# Reshaping a nanobody against the copper chaperone PCu(A)C

The starting design is a 118-residue nanobody modelled against the copper chaperone PCu(A)C from Thiothrix lacustris.

Target sequence: MGNVNADETKPASTAADSITIETPEVRSTPPGQMVSGAFMTLKNTSATDIELIAAQSDIAKVTEIHESGMKDGMMFMNKVEKISVPANSATELKPGSFHIMLIDLKNPLTSGEKASITLTFADNSQKTVEAAVVDVSK

Starting nanobody: QVQLQESGGGLVQAGGSLRLSCAASGSSVLILARGWYRQAPGKEREFVAAIYFHGSTVYADSVKGRFTISRDNAKNTVYLQMNSLKPEDTAVYYCAVLILKRYDDYYWGQGTQVTVSS

Predicted complex (target, then binder):
Amino acid sequence: MGNVNADETKPASTAADSITIETPEVRSTPPGQMVSGAFMTLKNTSATDIELIAAQSDIAKVTEIHESGMKDGMMFMNKVEKISVPANSATELKPGSFHIMLIDLKNPLTSGEKASITLTFADNSQKTVEAAVVDVSK
Amino acid sequence: QVQLQESGGGLVQAGGSLRLSCAASGSSVLILARGWYRQAPGKEREFVAAIYFHGSTVYADSVKGRFTISRDNAKNTVYLQMNSLKPEDTAVYYCAVLILKRYDDYYWGQGTQVTVSS
């Protein structure tokens, strides 16, 4: 009698249902800059690993997920295909680490504005958050 | 093509200060980071400080608290304020920019000499 006799009436949770997004923000842009970054904490409340595979926003023509860091004494910043959020854990998207890259911005971004960001997870579920546009955090 | 012109190097006594500048020209390319590296005689080039396109900064441990990187995007210029200089800060300082994914991700300046006497 496999799992037919247990909680089969409960709907399966999606990755989006299990992710809590904390402190979503986007950096304001200086004059002439057509790129910005989005940062947040992805908290996974489920017992399974979750992967973020895409992001989009109507404020930019192209949105990518990126990793930055240091390798062999040299800085790098590269597009990645996924960002892992381990079970019962959190992954920070922050400067010098993973982040969302907003490319070819439609308008300058000014502190105090808001931007909508939609995240897509590996099970194709989606979650949209409103991020505050802020100046550099210290 | 990005061209980088450094200025502000020189000779200074230990404990003194210098400010380096690096003006970029010929570019509407997507610059992801602007930074400074240094190379002392007989040593490999090492990272000093950088500022990302989103405004966040990063410093090598050896200069943290003494050096400050800043930028003026209207002038397409990055600065390195170097305070409390030590003889071990003596090096050629190179400006570099990281651009969005290309062959040879970096463009480099020609370098400016900083000499700190004890």

Numbering is sequential along each chain, not by an antibody scheme. The binder's Phe53, in CDR2, lies across target Val35, Ser36, Gly37, Met77 and Met101, with binder His54 and Ser56 beside target Arg27. Framework Tyr37 and Phe47, with CDR3 Leu98 and Tyr106, cover the target's methionine-rich stretch from Met70 to Phe76.

The structures are computed, so every effect on binding is a prediction, not a measurement. Each mutant is built from and compared with the current lead, initially the starting design.

## Mutant 1

Do H54D and Y103T push affinity up or down?

Prediction: Up, and this becomes the current lead. In CDR2, His54 touched target Arg27, Phe39 and Pro95. Asp54 stays against the first two and forms a salt bridge with Arg27, although binder Ser56 loses its hydrogen bond there. Binder position 103 has no lasting contact either way, so charge pairing is the likelier explanation.

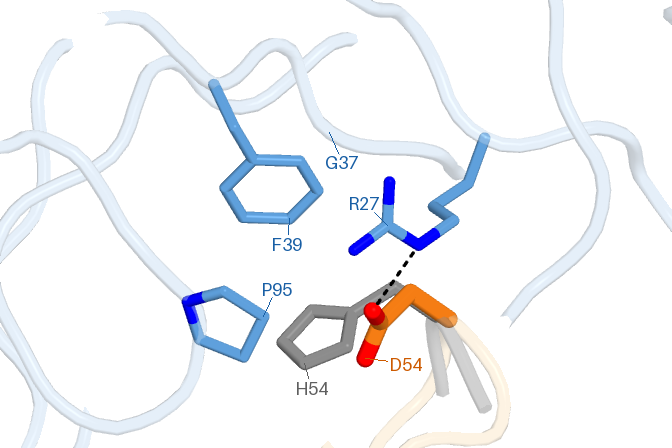
H54D beside target Arg27, Phe39 and Pro95, with the old side chain gray, the new one orange and target residues blue. Here and below, any dashes link polar atoms that lie close in one sampled model; the text follows the consensus of the predictions, so the two can differ.

## Mutant 2

State whether L30I with D104P is favourable or unfavourable for binding.

Prediction: Neither; it looks neutral, and the lead stands. CDR1 Ile30 meets target Val35 as the similarly sized leucine did. In CDR3, Pro104 only grazes target Met77 and Asn78, where the aspartate had no stable contact.

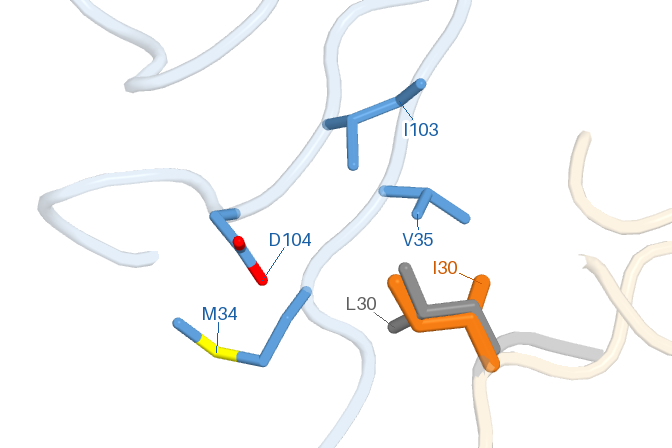
L30I near target Met34 and Val35.

## Mutant 3

Is the combination V29G, V58Y, K101R and D105P neutral for binding?

Prediction: No, it's beneficial, and all four carry forward. Neither valine held the target. Now CDR1 Gly29 makes a backbone-to-backbone hydrogen bond with target Met34, perhaps helped by glycine's flexibility. CDR2 Tyr58 reaches target Met70 and hydrogen-bonds to the Gly96 backbone. The CDR3 replacements make no lasting contact, though credit cannot be divided.

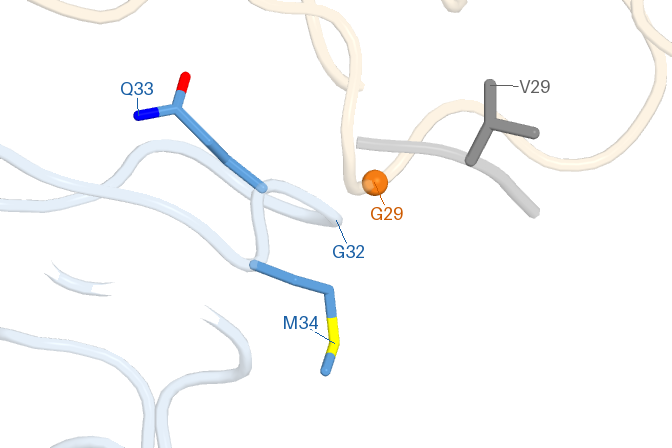
V29G by target Gly32, Gln33 and Met34, with the old binder laid onto the new pose.

## Mutant 4

Which way do G29K and F53V move affinity?

Prediction: Down. Lys29 touches target Met34 but loses the backbone bond. Val53 contacts target Gln33 and Val35, giving up the ring's reach to Ser36, Gly37, Met77 and Met101. Valine is probably too small to cover this patch, though either replacement could be responsible.

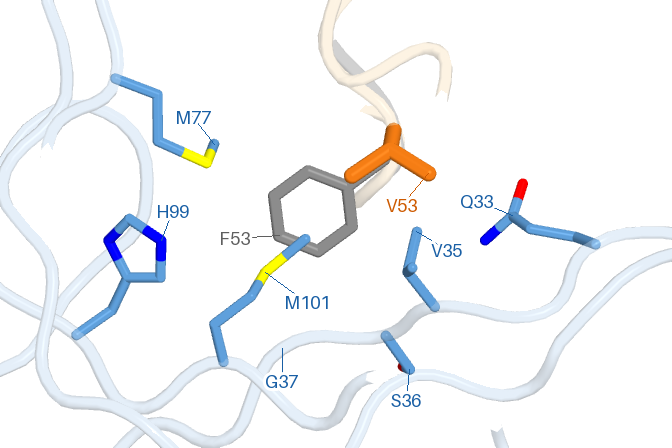
F53V among target Gln33, Val35, Met77 and Met101.

## Mutant 5

Are G29Q and L100Q favourable or unfavourable together?

Prediction: Unfavourable. Gln29 keeps the backbone bond to target Met34 and adds contact with it, while CDR3 Gln100 meets target Ile103 as leucine did. The contacts do not explain the decline, although a polar amide may suit isoleucine less well.

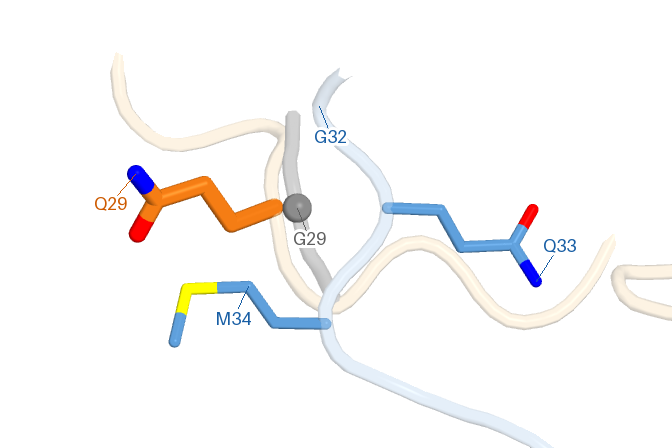
G29Q beside target Gly32, Gln33 and Met34.

## Mutant 6

Do L32F, L98W and R101Y leave binding unchanged?

Prediction: No, they're detrimental. Phe32 retains leucine's contact with target Met77, and Tyr101 gains a hydrogen bond to target Glu64. However, Trp98 keeps only Met75 of leucine's target partners, Met75 and Phe76. Binder Gly29 also loses its backbone bond and Tyr37 its hold on target Gly73 and Met74, suggesting that the added bulk disturbs the fit.

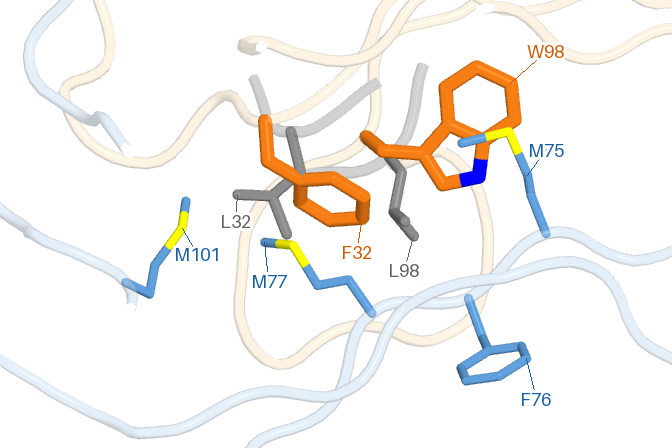
L32F and L98W around target Met75, Phe76 and Met77.

## Mutant 7

Would you expect I31R and G35R to raise or lower affinity?

Prediction: They lower it sharply, and the binder has no reliable placement. In CDR1, Ile31 only brushed target Val35, and binder Gly35 only brushed target Met75. Long, charged arginines may be hard to accommodate beside these nonpolar residues.

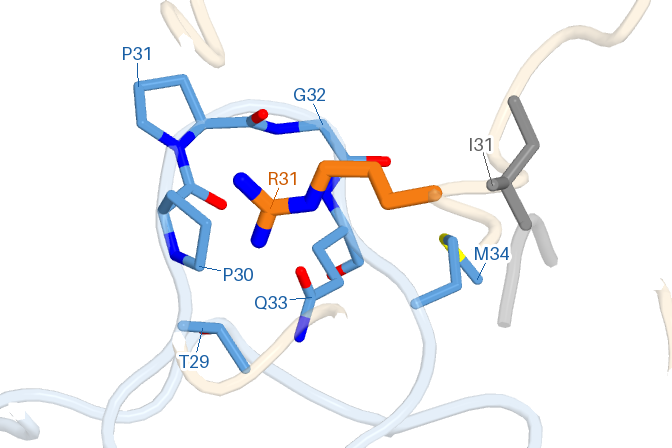
I31R near target Pro30 through Met34, with the mutant laid onto the earlier design's pose.

## Mutant 8

Judge whether R34S, G55N and Y106T are favourable for binding.

Prediction: They look neutral, so none is kept. Ser34, like the arginine, is marginal at target Met75, while Asn55 reaches target Val136. Thr106 gives up tyrosine's close fit against target Met74 and Met75 and its hydrogen bond to the Met75 backbone. Binder Leu98 and Trp108 gain contacts with target Met77 and Met74, respectively, which may compensate.

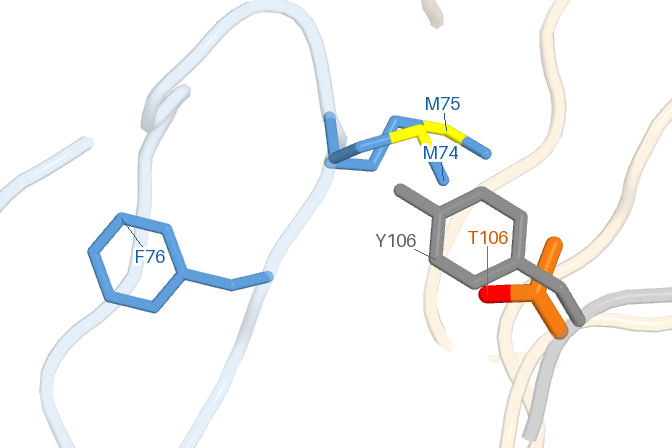
Y106T beside target Met74, Met75 and Phe76.

## Mutant 9

Is F53Y with A96N a neutral change?

Prediction: No, it's detrimental. The binder shifts, and Tyr53 leaves phenylalanine's patch for target Pro95 and Lys138. Asn96 presses on target Met75, which alanine scarcely reached, while binder Gly29 and Tyr37 lose their hydrogen bonds to the Met34 and Met75 backbones. Either added polar group might unsettle this largely nonpolar interface.

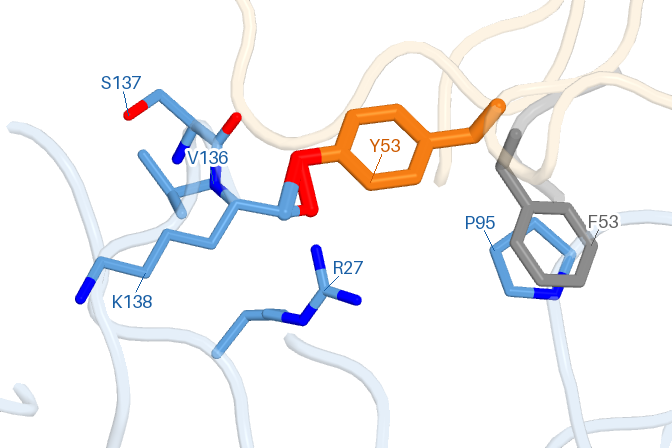
F53Y near target Pro95 and Lys138, with the old binder laid onto the new pose.

## Mutant 10

Does affinity rise or fall with G29L, F53W and Y106D?

Prediction: It falls steeply. Trp53 covers most of phenylalanine's patch and extends to target Arg27 and Phe39. But Leu29 loses the bond to target Met34, and Asp106 lets go of target Met74 and Met75. These losses on both flanks may matter more than the larger ring.

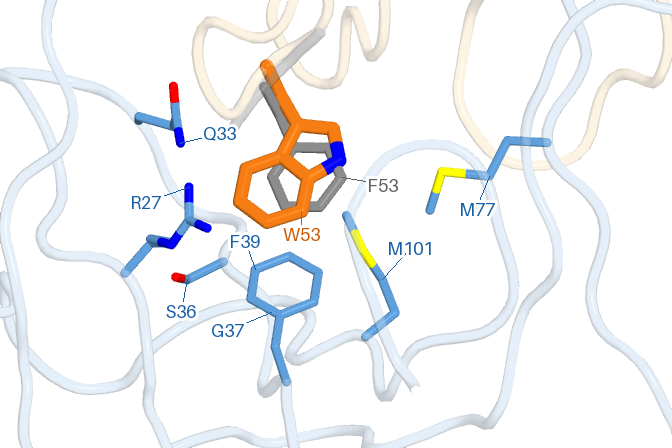
F53W among target Arg27, Gly37, Phe39, Met77 and Met101.

## Mutant 11

State whether F53L with L100W favours binding.

Prediction: It is strongly unfavourable. The pose changes: Leu53 moves to target Pro95 and Val136, while Trp100 trades leucine's partner, target Ile103, for Met77 and Met101. Binder Gly29 loses its backbone bond. Leucine may anchor CDR2 less well than a flat ring, or tryptophan may displace it.

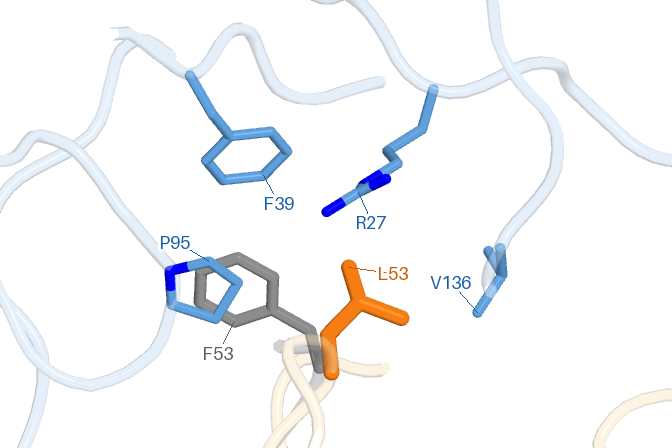
F53L near target Pro95 and Val136, with the old binder laid onto the new pose.

## Mutant 12

Are G29Y and Y52L neutral as far as binding goes?

Prediction: Yes, roughly, and the lead stays. Tyr29 loses the bond to target Met34. Leu52 cannot make tyrosine's hydrogen bonds to the target's Gly69 and Phe76 backbones, but keeps Met77 and adds Met75 and Pro95. Nonpolar contact may be enough at position 52, and the Met34 bond appears dispensable here.

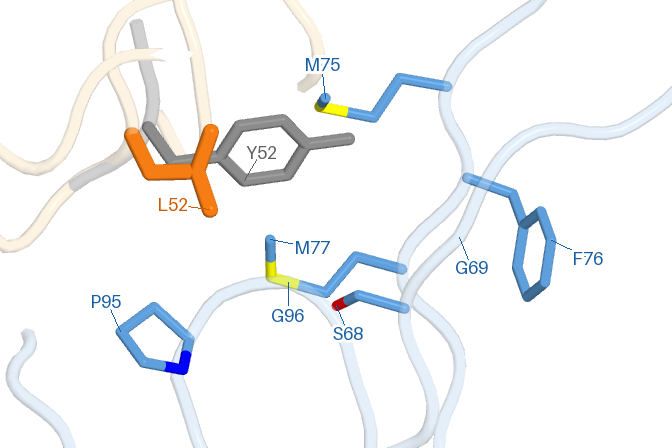
Y52L among target Gly69, Met75, Phe76, Met77 and Pro95.

## Mutant 13

Do G29S, L32V, L100V and Y106D push affinity up or down?

Prediction: Neither direction, it seems, so none carries forward. Ser29 preserves the bond to target Met34, Val32 retains target Met77, and Val100 adds target Met101 to Ile103. Asp106 again loses tyrosine's contacts, so that loss can evidently be tolerated or offset in some combinations.

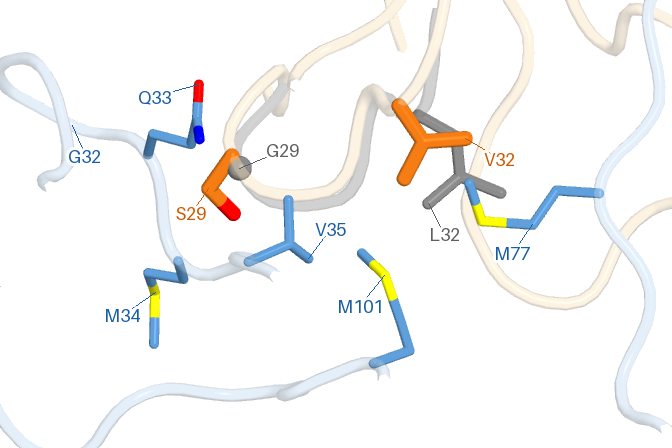
G29S and L32V near target Met34, Val35 and Met77.

## Mutant 14

Is G55L with S56E favourable or unfavourable?

Prediction: Favourable, giving a new lead. In CDR2, Gly55 and Ser56 only skimmed target Ser137 and Pro95. Leu55 and Glu56 now rest against those residues, and framework Arg71 gains a hydrogen bond to target Gln33. The longer side chains plausibly fill space at the interface's edge.

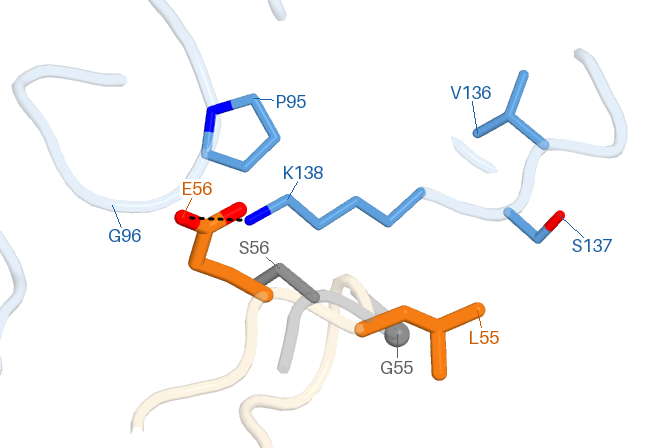
G55L and S56E beside target Pro95, Val136 and Ser137.

## Mutant 15

Is the set G29F, F53Y, L55H and E56A neutral?

Prediction: No, it's very detrimental. Tyr53 keeps phenylalanine's partners this time, and His55 trades target Ser137 for Val136. Phe29 loses the bond to target Met34, and Ala56 hardly reaches target Pro95. Those losses, or burial of tyrosine's hydroxyl, could explain the drop.

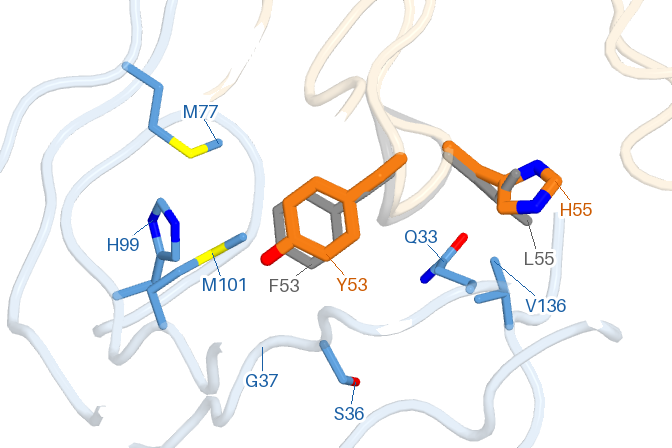
F53Y and L55H near target Gly37, Met77, Met101 and Val136.

## Mutant 16

Which way does affinity go with Y52A, F53L, E56R and L98R?

Prediction: Far down, with no dependable binding arrangement. Both CDR2 rings that met target Met77 are removed. Arginines replace Glu56, which lay against target Pro95, and Leu98, which lay against target Met75 and Phe76. Less nonpolar surface and more positive charge probably suit this site poorly.

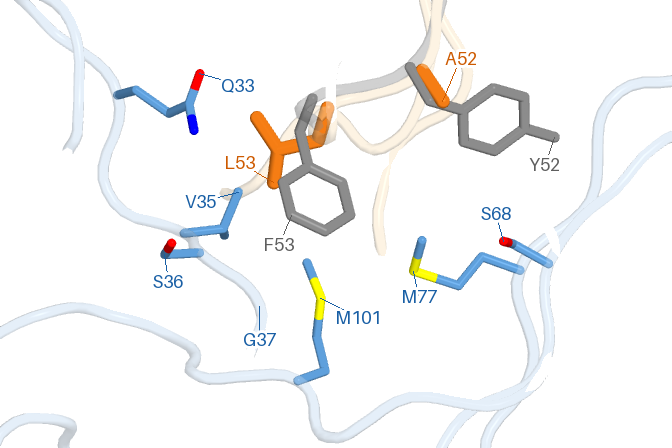
F53L and Y52A near target Val35, Ser68, Met77 and Met101, with the mutant laid onto the earlier design's pose.

## Mutant 17

Say whether D104L with Y106D helps or hinders binding.

Prediction: It is strongly unfavourable. Leu104 reaches target Met74, which the aspartate did not, but Asp106 loses target Met74 and Met75, including the backbone bond. Binder Tyr37 also loses its bond to target Gly73. Aspartate seems a poor partner for methionines, though mutant 13 shows that context matters.

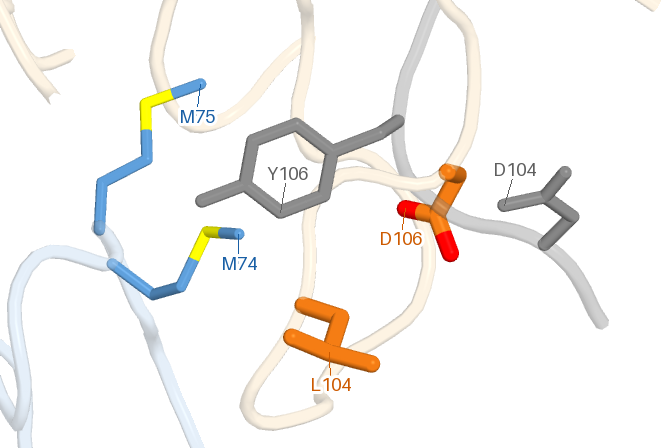
Y106D and D104L beside target Met74 and Met75.

## Mutant 18

Are L32V, Y52F and F53W neutral together?

Prediction: No, they're beneficial, and all three are kept. Val32 retains target Val35 and Met77. Phe52 gives up tyrosine's hydrogen bonds and Met77 contact, settling against target Ser68, Gly69 and Met75. Trp53 also leaves Met77 but gains target Arg27 and Phe39, while binder Leu100 picks up Met77 and Met101. Unlike in mutant 10, tryptophan is accompanied by Gly29 and Tyr106, which may let its broader coverage pay off.

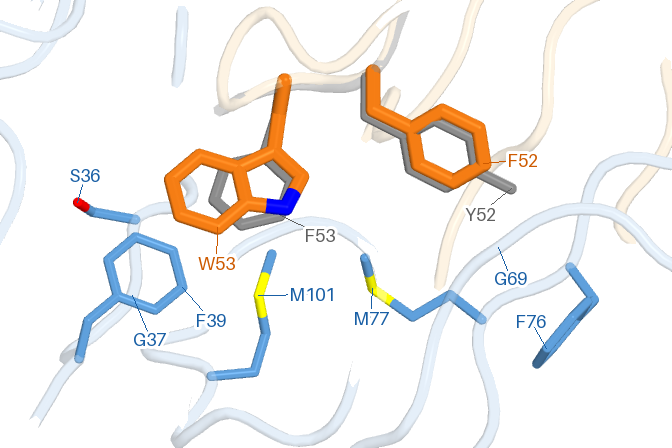
F53W and Y52F among target Gly37, Phe39, Gly69, Met77 and Met101.

## What the predictions favor

Mutant 18, which accumulates the replacements from mutants 1, 3 and 14, is the best design overall. It has a confidently modelled interface and is predicted to bind far better than the start.

Final nanobody: QVQLQESGGGLVQAGGSLRLSCAASGSSGLIVARGWYRQAPGKEREFVAAIFWDLETYYADSVKGRFTISRDNAKNTVYLQMNSLKPEDTAVYYCAVLILRRTDPYYWGQGTQVTVSS

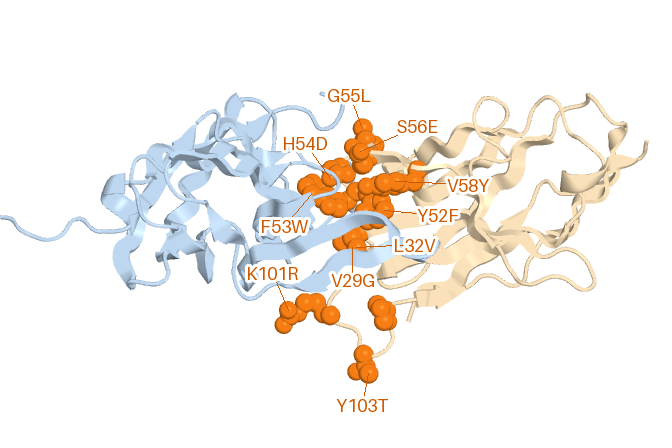
The whole final complex, with the target pale blue, the binder pale orange and side chains that differ from the start as orange spheres.

The predictions favor a large aromatic residue, tryptophan or phenylalanine, at binder position 53, over target Val35 to Gly37 and Met101. The target's methionine-rich stretch suits nonpolar and aromatic partners: binder Tyr37, Phe47, Phe52, Tyr58, Leu98 and Tyr106, with modest aliphatic side chains at 32 and 100. Tyr37 and Tyr106 also hydrogen-bond to that stretch's backbone. Around the edges, the models favor glycine at binder position 29 for backbone pairing with target Met34, aspartate at 54 near target Arg27, and side chains at 55 and 56 long enough to reach target Val136 or Ser137, and Pro95.

Every mutant with valine, leucine or tyrosine at 53, or with arginine introduced at 31, 35, 56 or 98, is predicted to bind less well. Large residues at 29 and aspartate at 106 are risky, though sometimes tolerated. Because replacements always come in groups, these preferences remain inferences. Together, the predictions favor keeping aromatic cover on the central patch and avoiding new charge against the methionines.